The target was the head-to-tail connector protein from Pipefishvirus, possibly a single domain of it.

Target sequence: MKCVIGIPLRPEMLMAAGPYLRNAAEDAVQMQAETLGEIVLGDVDLAYCGPVNAIPDEYAWLTNGAPPFFVIAVYVAEISDAR

Starting minibinder sequence: NSSSEAFMIPVYVVDEKGEGGNGPKPRLIFVADGYASIMLHALKEKDPEIRKKSVKDLIKLISKEEVEDVKKFLKERGEEKQLKLFKKYYKELQ

All structures and binding outcomes here were predicted by computation, and none was measured.

Trial 1 gave the binder methionine in place of Pro26, phenylalanine in place of Asp57 and glutamate in place of Leu61. Pro26 had rested on target Trp61 and Asp57 had grazed target Ala16, while Leu61 had touched target Met13 and made a backbone hydrogen bond to target Arg10. The edits were predicted to hurt binding severely, so the starting design remained the current lead. No reliable pose emerged, though a charge facing the target's nonpolar Met13 was one plausible cause.

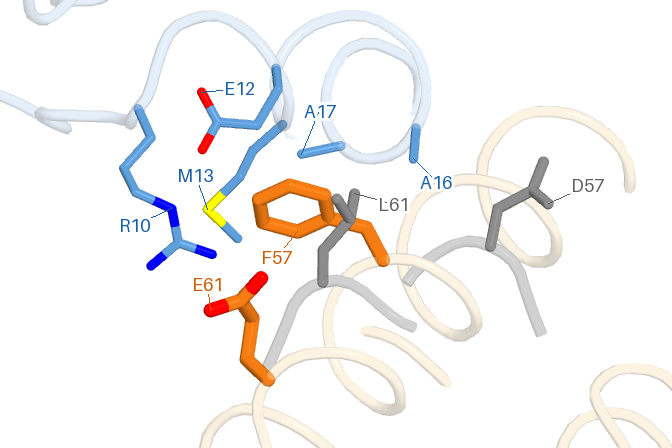
Glutamate in place of Leu61 and phenylalanine in place of Asp57, overlaid on the earlier pose near target Arg10, Met13 and Ala16, with old side chains gray, new ones orange and target residues blue. Only one of the repeated predictions is pictured each time, with dashes for its possible hydrogen bonds; the description keeps to bonds found in a majority of the models.

Trial 2 put isoleucine in place of Val13, which had touched target Met1 and Gln32, and serine in place of Ile50, which had brushed target Tyr20. Predicted affinity stood about level with that of the current lead. Ile13 also reached target Cys3 and Leu36, and Ser50 made no lasting contact. The extra packing brought no evident net benefit.

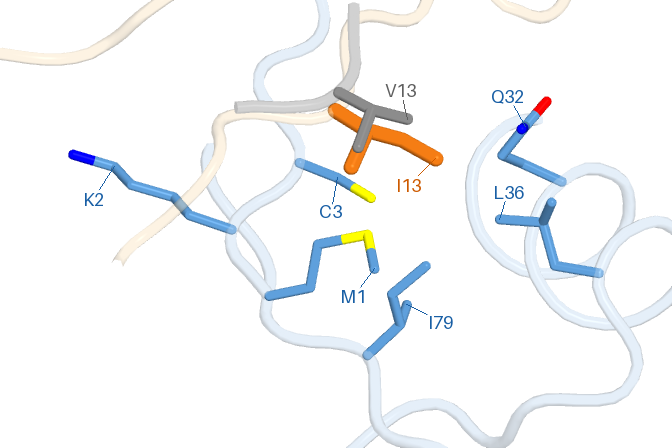
Isoleucine in place of Val13, near target Met1, Cys3, Gln32 and Leu36.

Trial 3 put phenylalanine in place of Val14 and leucine in place of Ala42. Val14 had paired its backbone with target Lys2 and touched target Val4 and Trp61, while Ala42 had sat against target Tyr20. Modelled binding of the target deteriorated sharply. The binder could not be placed with confidence, perhaps because one or both larger side chains lacked room.

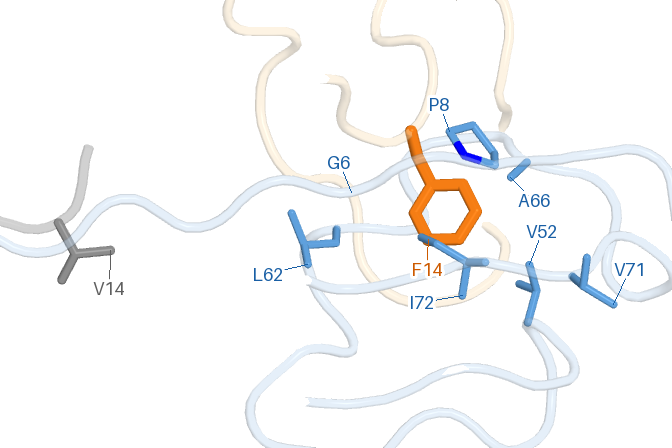
Phenylalanine in place of Val14, overlaid on the earlier pose, with target Gly6, Pro8, Val52 and Leu62.

Trial 4 tested isoleucine in place of Val14, beside target Val4 and Trp61, and methionine in place of Ile50, at the edge of target Tyr20. Predicted binding held. Ile14 kept the backbone bond and the Val4 contact but lost Trp61, and Met50 had no stable partner. Both conservative edits appeared tolerable, but neither was carried forward.

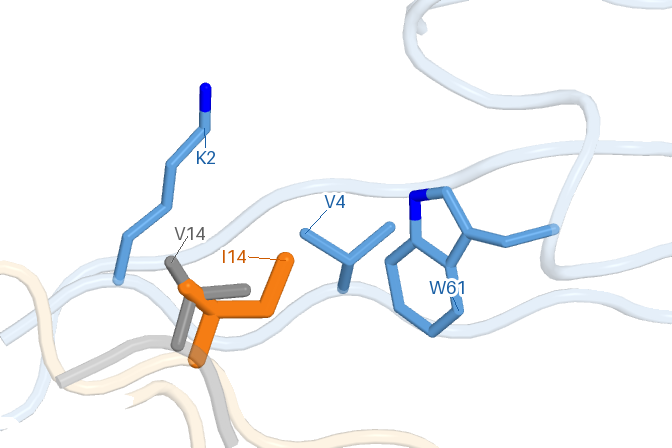
Isoleucine in place of Val14, near target Lys2, Val4 and Trp61.

Trial 5 combined aspartate in place of Phe30, aspartate in place of Glu45 and tyrosine in place of Leu58. On the target, the old residues had respectively covered Met31, hydrogen-bonded to Tyr20, and lain against Ala16 and Ala17. The modelled association seemed to deteriorate. Asp45 kept the hydrogen bond, but Asp30 lost contact and Tyr58 moved to target Met13. Poorer nonpolar packing along the target's helices was a likely cost.

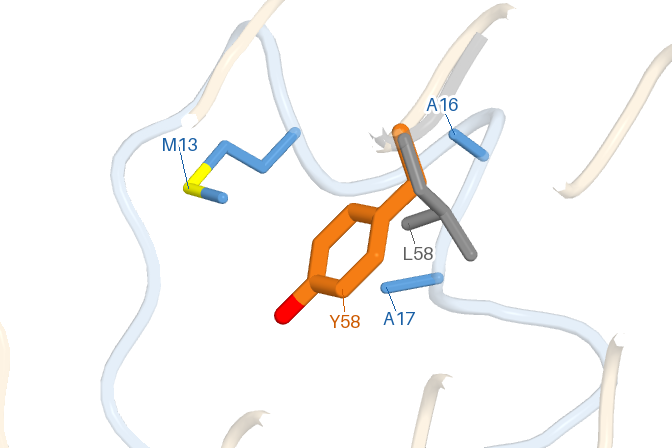
Tyrosine in place of Leu58, near target Met13, Ala16 and Ala17.

Trial 6 put leucine in place of His41 and glutamine in place of Leu61, the neighbor of target Met13. His41 had touched target Tyr20 and Asn23 and hydrogen-bonded to target Asp27. The pair was predicted to hurt binding. Leu41 added target Ala24, but both it and binder Ser37 now lacked a bond to Asp27. Gln61 kept the old contacts, so the lost bonds or its greater polarity may have been responsible.

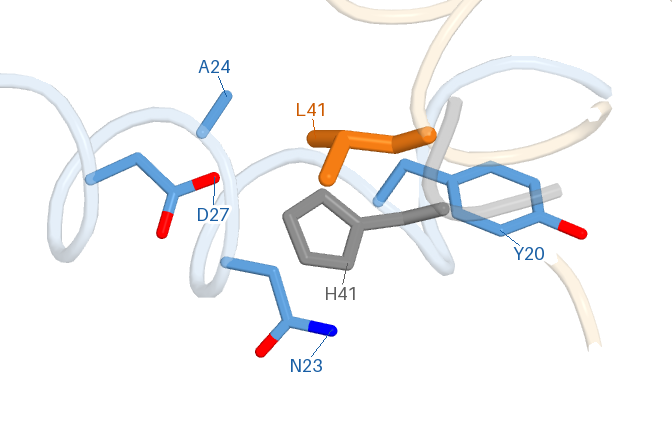
Leucine in place of His41, near target Tyr20, Asn23, Ala24 and Asp27.

Trial 7 put glutamine in place of Phe7, which had leaned on target Met13, and arginine in place of Pro10, which had only skimmed target Val4, Ile5 and Gly6. Predicted affinity stood far above that of the current lead, and this variant replaced it. Gln7 met target Phe70, and binder Arg10 formed a backbone hydrogen bond with target Gly6. Binder Glu66 and Arg77 gained salt bridges to target Arg10 and Asp27, respectively. Proline lacks a backbone NH, so removing it probably extended the strand pairing, although neither edit was tested alone.

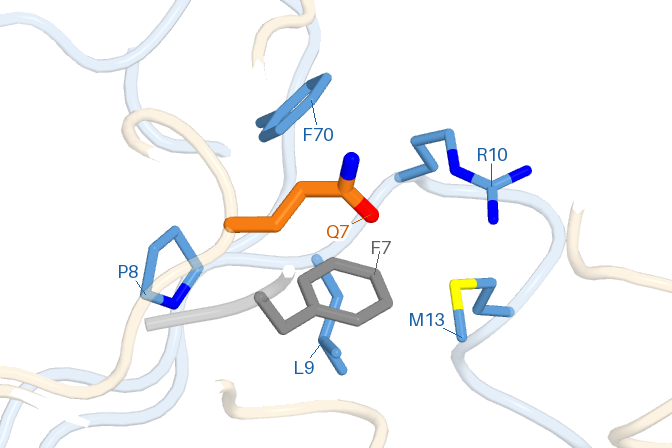
Glutamine in place of Phe7, near target Arg10, Met13 and Phe70.

Trial 8 put asparagine in place of Phe30, which had covered target Ala28, Met31 and Gln32, and proline in place of Glu66, the partner of target Arg10. Computed binding of the target remained comparable. Asn30 hydrogen-bonded to the backbone of Ala28, possibly offsetting the lost ring. Pro66 gave up the salt bridge, which suggested that it was dispensable.

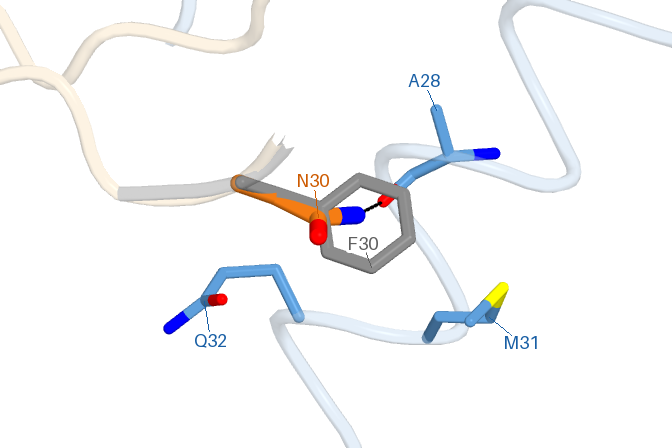
Asparagine in place of Phe30, near target Ala28, Met31 and Gln32.

Trial 9 combined isoleucine in place of Val14, alanine in place of Leu61 and asparagine in place of Arg77. On the target, Val14 had met Lys2, Val4 and Trp61, Leu61 had met Arg10 and Met13, and Arg77 had met Asp27 and Met31. Predicted binding worsened. Ile14 and Ala61 kept their partners, whereas Asn77 lost both. Since Ile14 had been tolerated earlier, the missing salt bridge or the smaller Ala61 seemed the likelier cause.

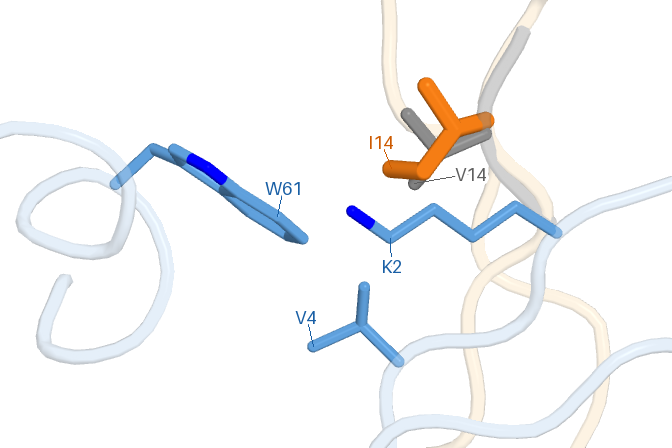
Isoleucine in place of Val14, with target Lys2, Val4 and Trp61.

Trial 10 put threonine in place of Ser54, which had hydrogen-bonded to target Tyr20, and isoleucine in place of Leu58, which had covered target Ala16 and Ala17. The predicted association seemed to weaken. Thr54 touched Tyr20 without the bond, Ile58 traded Ala16 for target Met13, and binder Ile38 lost Ala17 and Tyr20. Side chains that branch next to the backbone may have fitted this binder helix poorly.

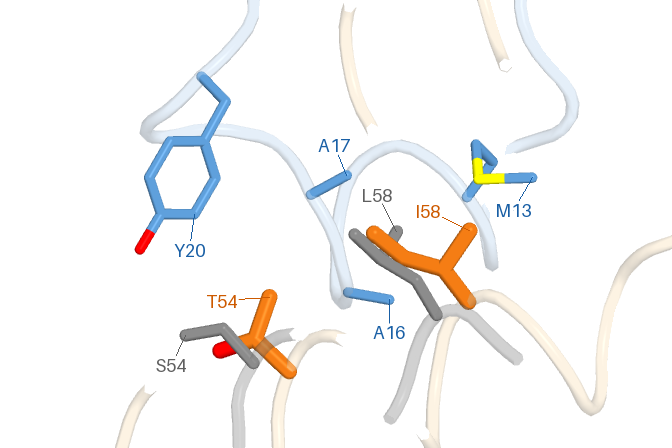
Isoleucine in place of Leu58 and threonine in place of Ser54, near target Met13, Ala16, Ala17 and Tyr20.

Trial 11 put leucine in place of Glu45, another hydrogen-bond partner of target Tyr20, and glutamate in place of Ile62, which had lightly touched target Arg10 and Met13. These edits were predicted to hurt binding. Leu45 lay against Tyr20 but could not bond to its hydroxyl, and binder His41 slipped off that residue. A new salt bridge from Glu62 to target Arg10 apparently did not compensate.

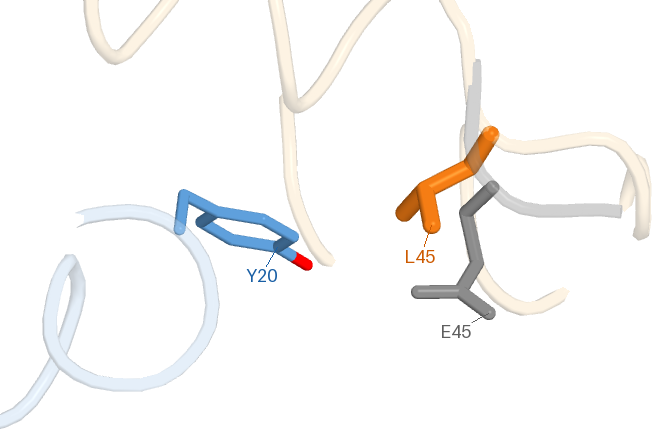
Leucine in place of Glu45, beside target Tyr20.

Trial 12 combined threonine in place of Phe30, arginine in place of Leu58 and proline in place of Ile62. On the target, Phe30 had covered Ala28, Met31 and Gln32, Leu58 had covered Ala16 and Ala17, and Ile62 had grazed Arg10 and Met13. Predicted affinity stood far below that of the current lead. There was no dependable pose to interpret, but a long charged side chain facing two alanines, or a backbone restricted by proline, could have spoiled the fit.

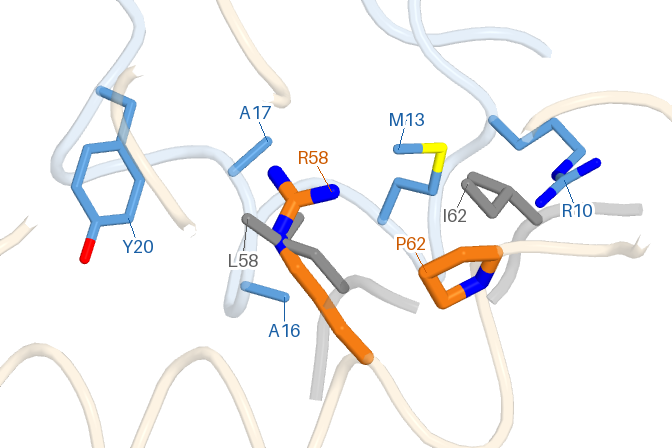
Arginine in place of Leu58 and proline in place of Ile62, with target Arg10, Met13, Ala16 and Ala17.

Trial 13 combined arginine in place of Val13, glutamate in place of Asp15 and isoleucine in place of Ala32. Only Val13 had made steady contact, with target Met1. Modelled binding of the target improved, and the variant became the current lead. Arg13 kept Met1 and formed a salt bridge with target Glu38, Ile32 reached target Met31, and Glu15 stayed unengaged. The charge pair, the added nonpolar contact or both could have supplied the gain.

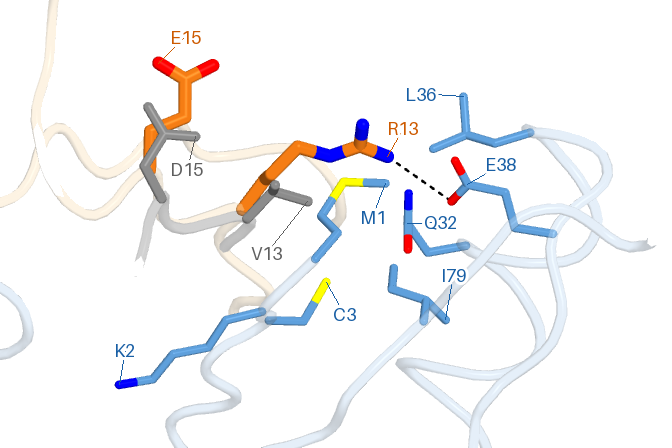
Arginine in place of Val13 and glutamate in place of Asp15, with target Met1, Lys2 and Glu38.

Trial 14 combined arginine in place of Val14, leucine in place of Ser37 and tyrosine in place of His41. Val14 had paired with target Lys2, Ser37 had brushed target Ala24 and Asp27, and His41 had touched those two plus target Tyr20 and Asn23. Predicted binding held, leaving the current lead unchanged. In a shifted pose, Arg14 lost Lys2 but hydrogen-bonded to the backbone of target Trp61. Leu37 settled against Ala24 and Asp27, and Tyr41 hydrogen-bonded to Asp27, so gains and losses may have cancelled.

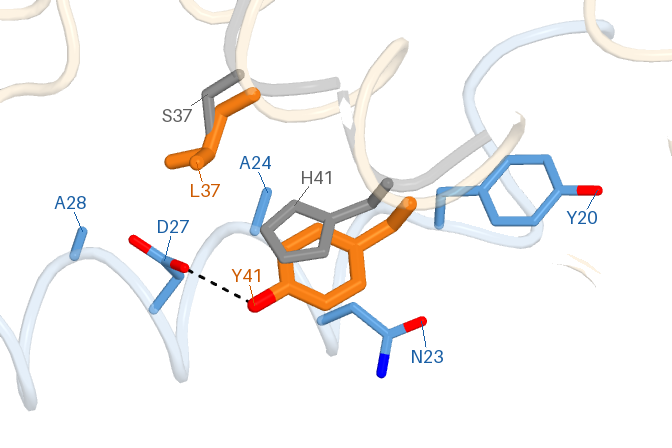
Tyrosine in place of His41 and leucine in place of Ser37, near target Tyr20, Asn23, Ala24 and Asp27.

Trial 15 gave the binder isoleucine in place of Arg10, tryptophan in place of Val14 and histidine in place of Arg77. Their target partners had been Gly6 for the first, Lys2, Val4 and Trp61 for the second, and Asp27 and Met31 for the third. The computed association seemed to deteriorate. Both backbone bonds survived, but Trp14 lost Val4 and Trp61, and His77 lost the salt bridge. Those side-chain losses offered the likeliest explanation.

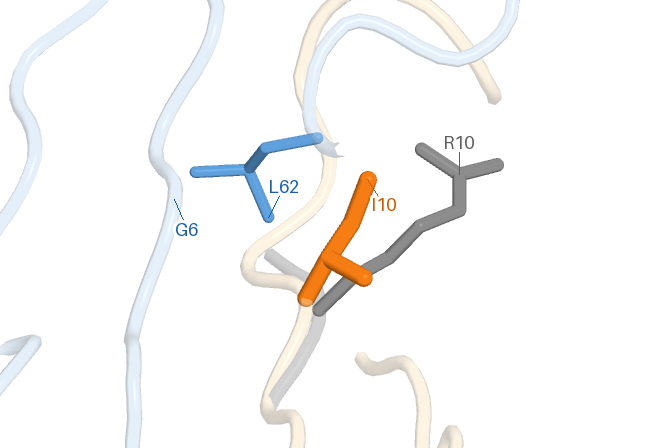
Isoleucine in place of binder Arg10, near target Gly6 and Leu62.

Trial 16 put alanine in place of Ser2, which had no steady partner, and proline in place of Arg13, which had engaged target Met1 and Glu38. The edits were predicted to hurt binding. Neither new residue held on to the target, the pose shifted, and binder Ile9 lost target Ile7 and Ala24. Proline probably disturbed the pairing strand as well as removing the salt bridge.

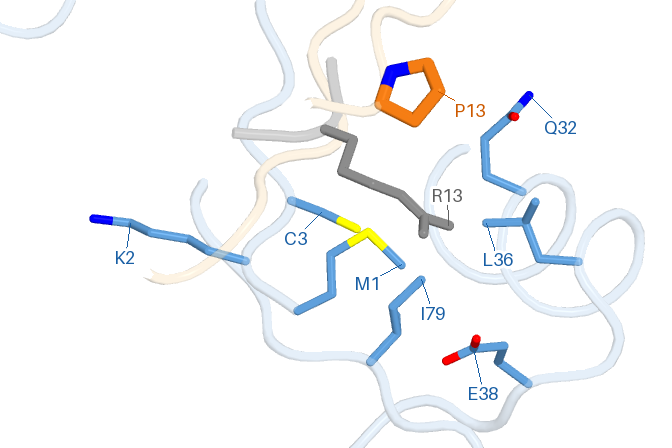
Proline in place of Arg13, with target Met1, Cys3 and Glu38.

Trial 17 put valine in place of Ile29, which had rested on target Gln32, and isoleucine in place of Tyr35, which had only grazed target Met13. Predicted affinity stood above that of the current lead, and both edits were kept. Val29 retained Gln32, Ile35 packed against Met13, and binder Gln7 gained contact with target Arg10. A closer nonpolar fit at Met13 was a plausible reason, though the edits were not tested separately.

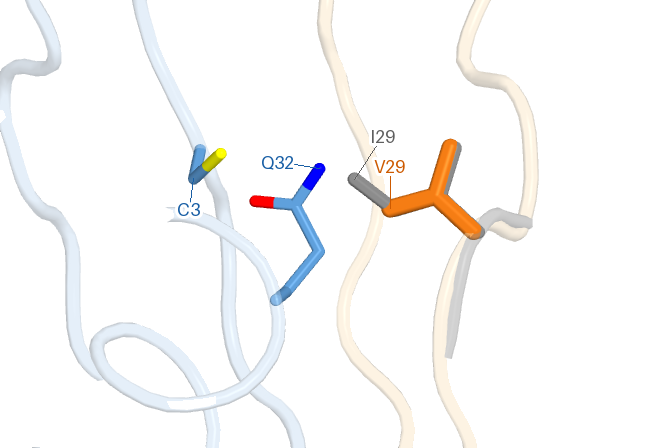
Valine in place of Ile29, near target Cys3 and Gln32.

The best design overall came from trial 17 and was predicted to bind far better than the start. It carried the edits of trials 7, 13 and 17: Gln7, Arg10, Arg13, Glu15, Val29, Ile32 and Ile35.

Final sequence: NSSSEAQMIRVYRVEEKGEGGNGPKPRLVFVIDGIASIMLHALKEKDPEIRKKSVKDLIKLISKEEVEDVKKFLKERGEEKQLKLFKKYYKELQ

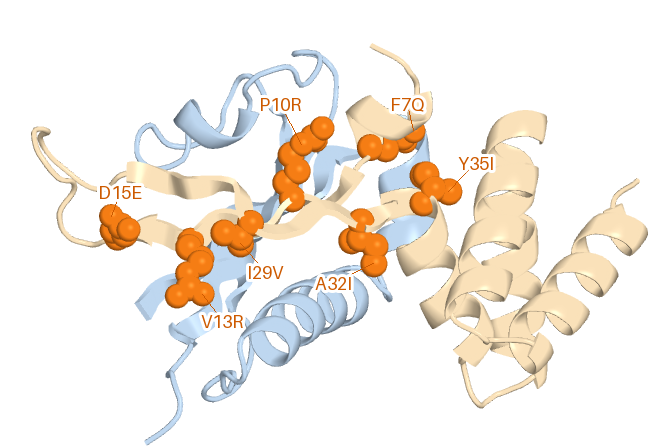
The whole final complex, with the target pale blue, the binder pale orange and side chains that differ from the start as orange spheres.

The predictions favored a binder strand whose positions 10, 12 and 14 paired backbone to backbone with target Gly6, Val4 and Lys2. Binder Ile9, Val11, Tyr12 and a modest-sized Val14 supplied packing along it, and arginine at 13 reached target Glu38. Against the target's helices, they favored aliphatic side chains at binder positions 35, 38, 58 and 61 over target Met13, Ala16 and Ala17, particularly leucine at 58 and 61. Binder Phe30 and Ile32 covered target Met31, though asparagine at 30 was tolerated. The favored polar partners were Glu45 and Ser54 for target Tyr20, and Arg77 and a hydrogen-bonding ring at 41 near target Asp27.

Because edits always came in groups, the choices to avoid remained inferences. The predictions disfavored binders with proline at 10 or 13, a bulky aromatic at 14, a charge at 58 or 61, or replacements at 45, 54 and 77 that gave up the polar bonds to target Tyr20 and Asp27.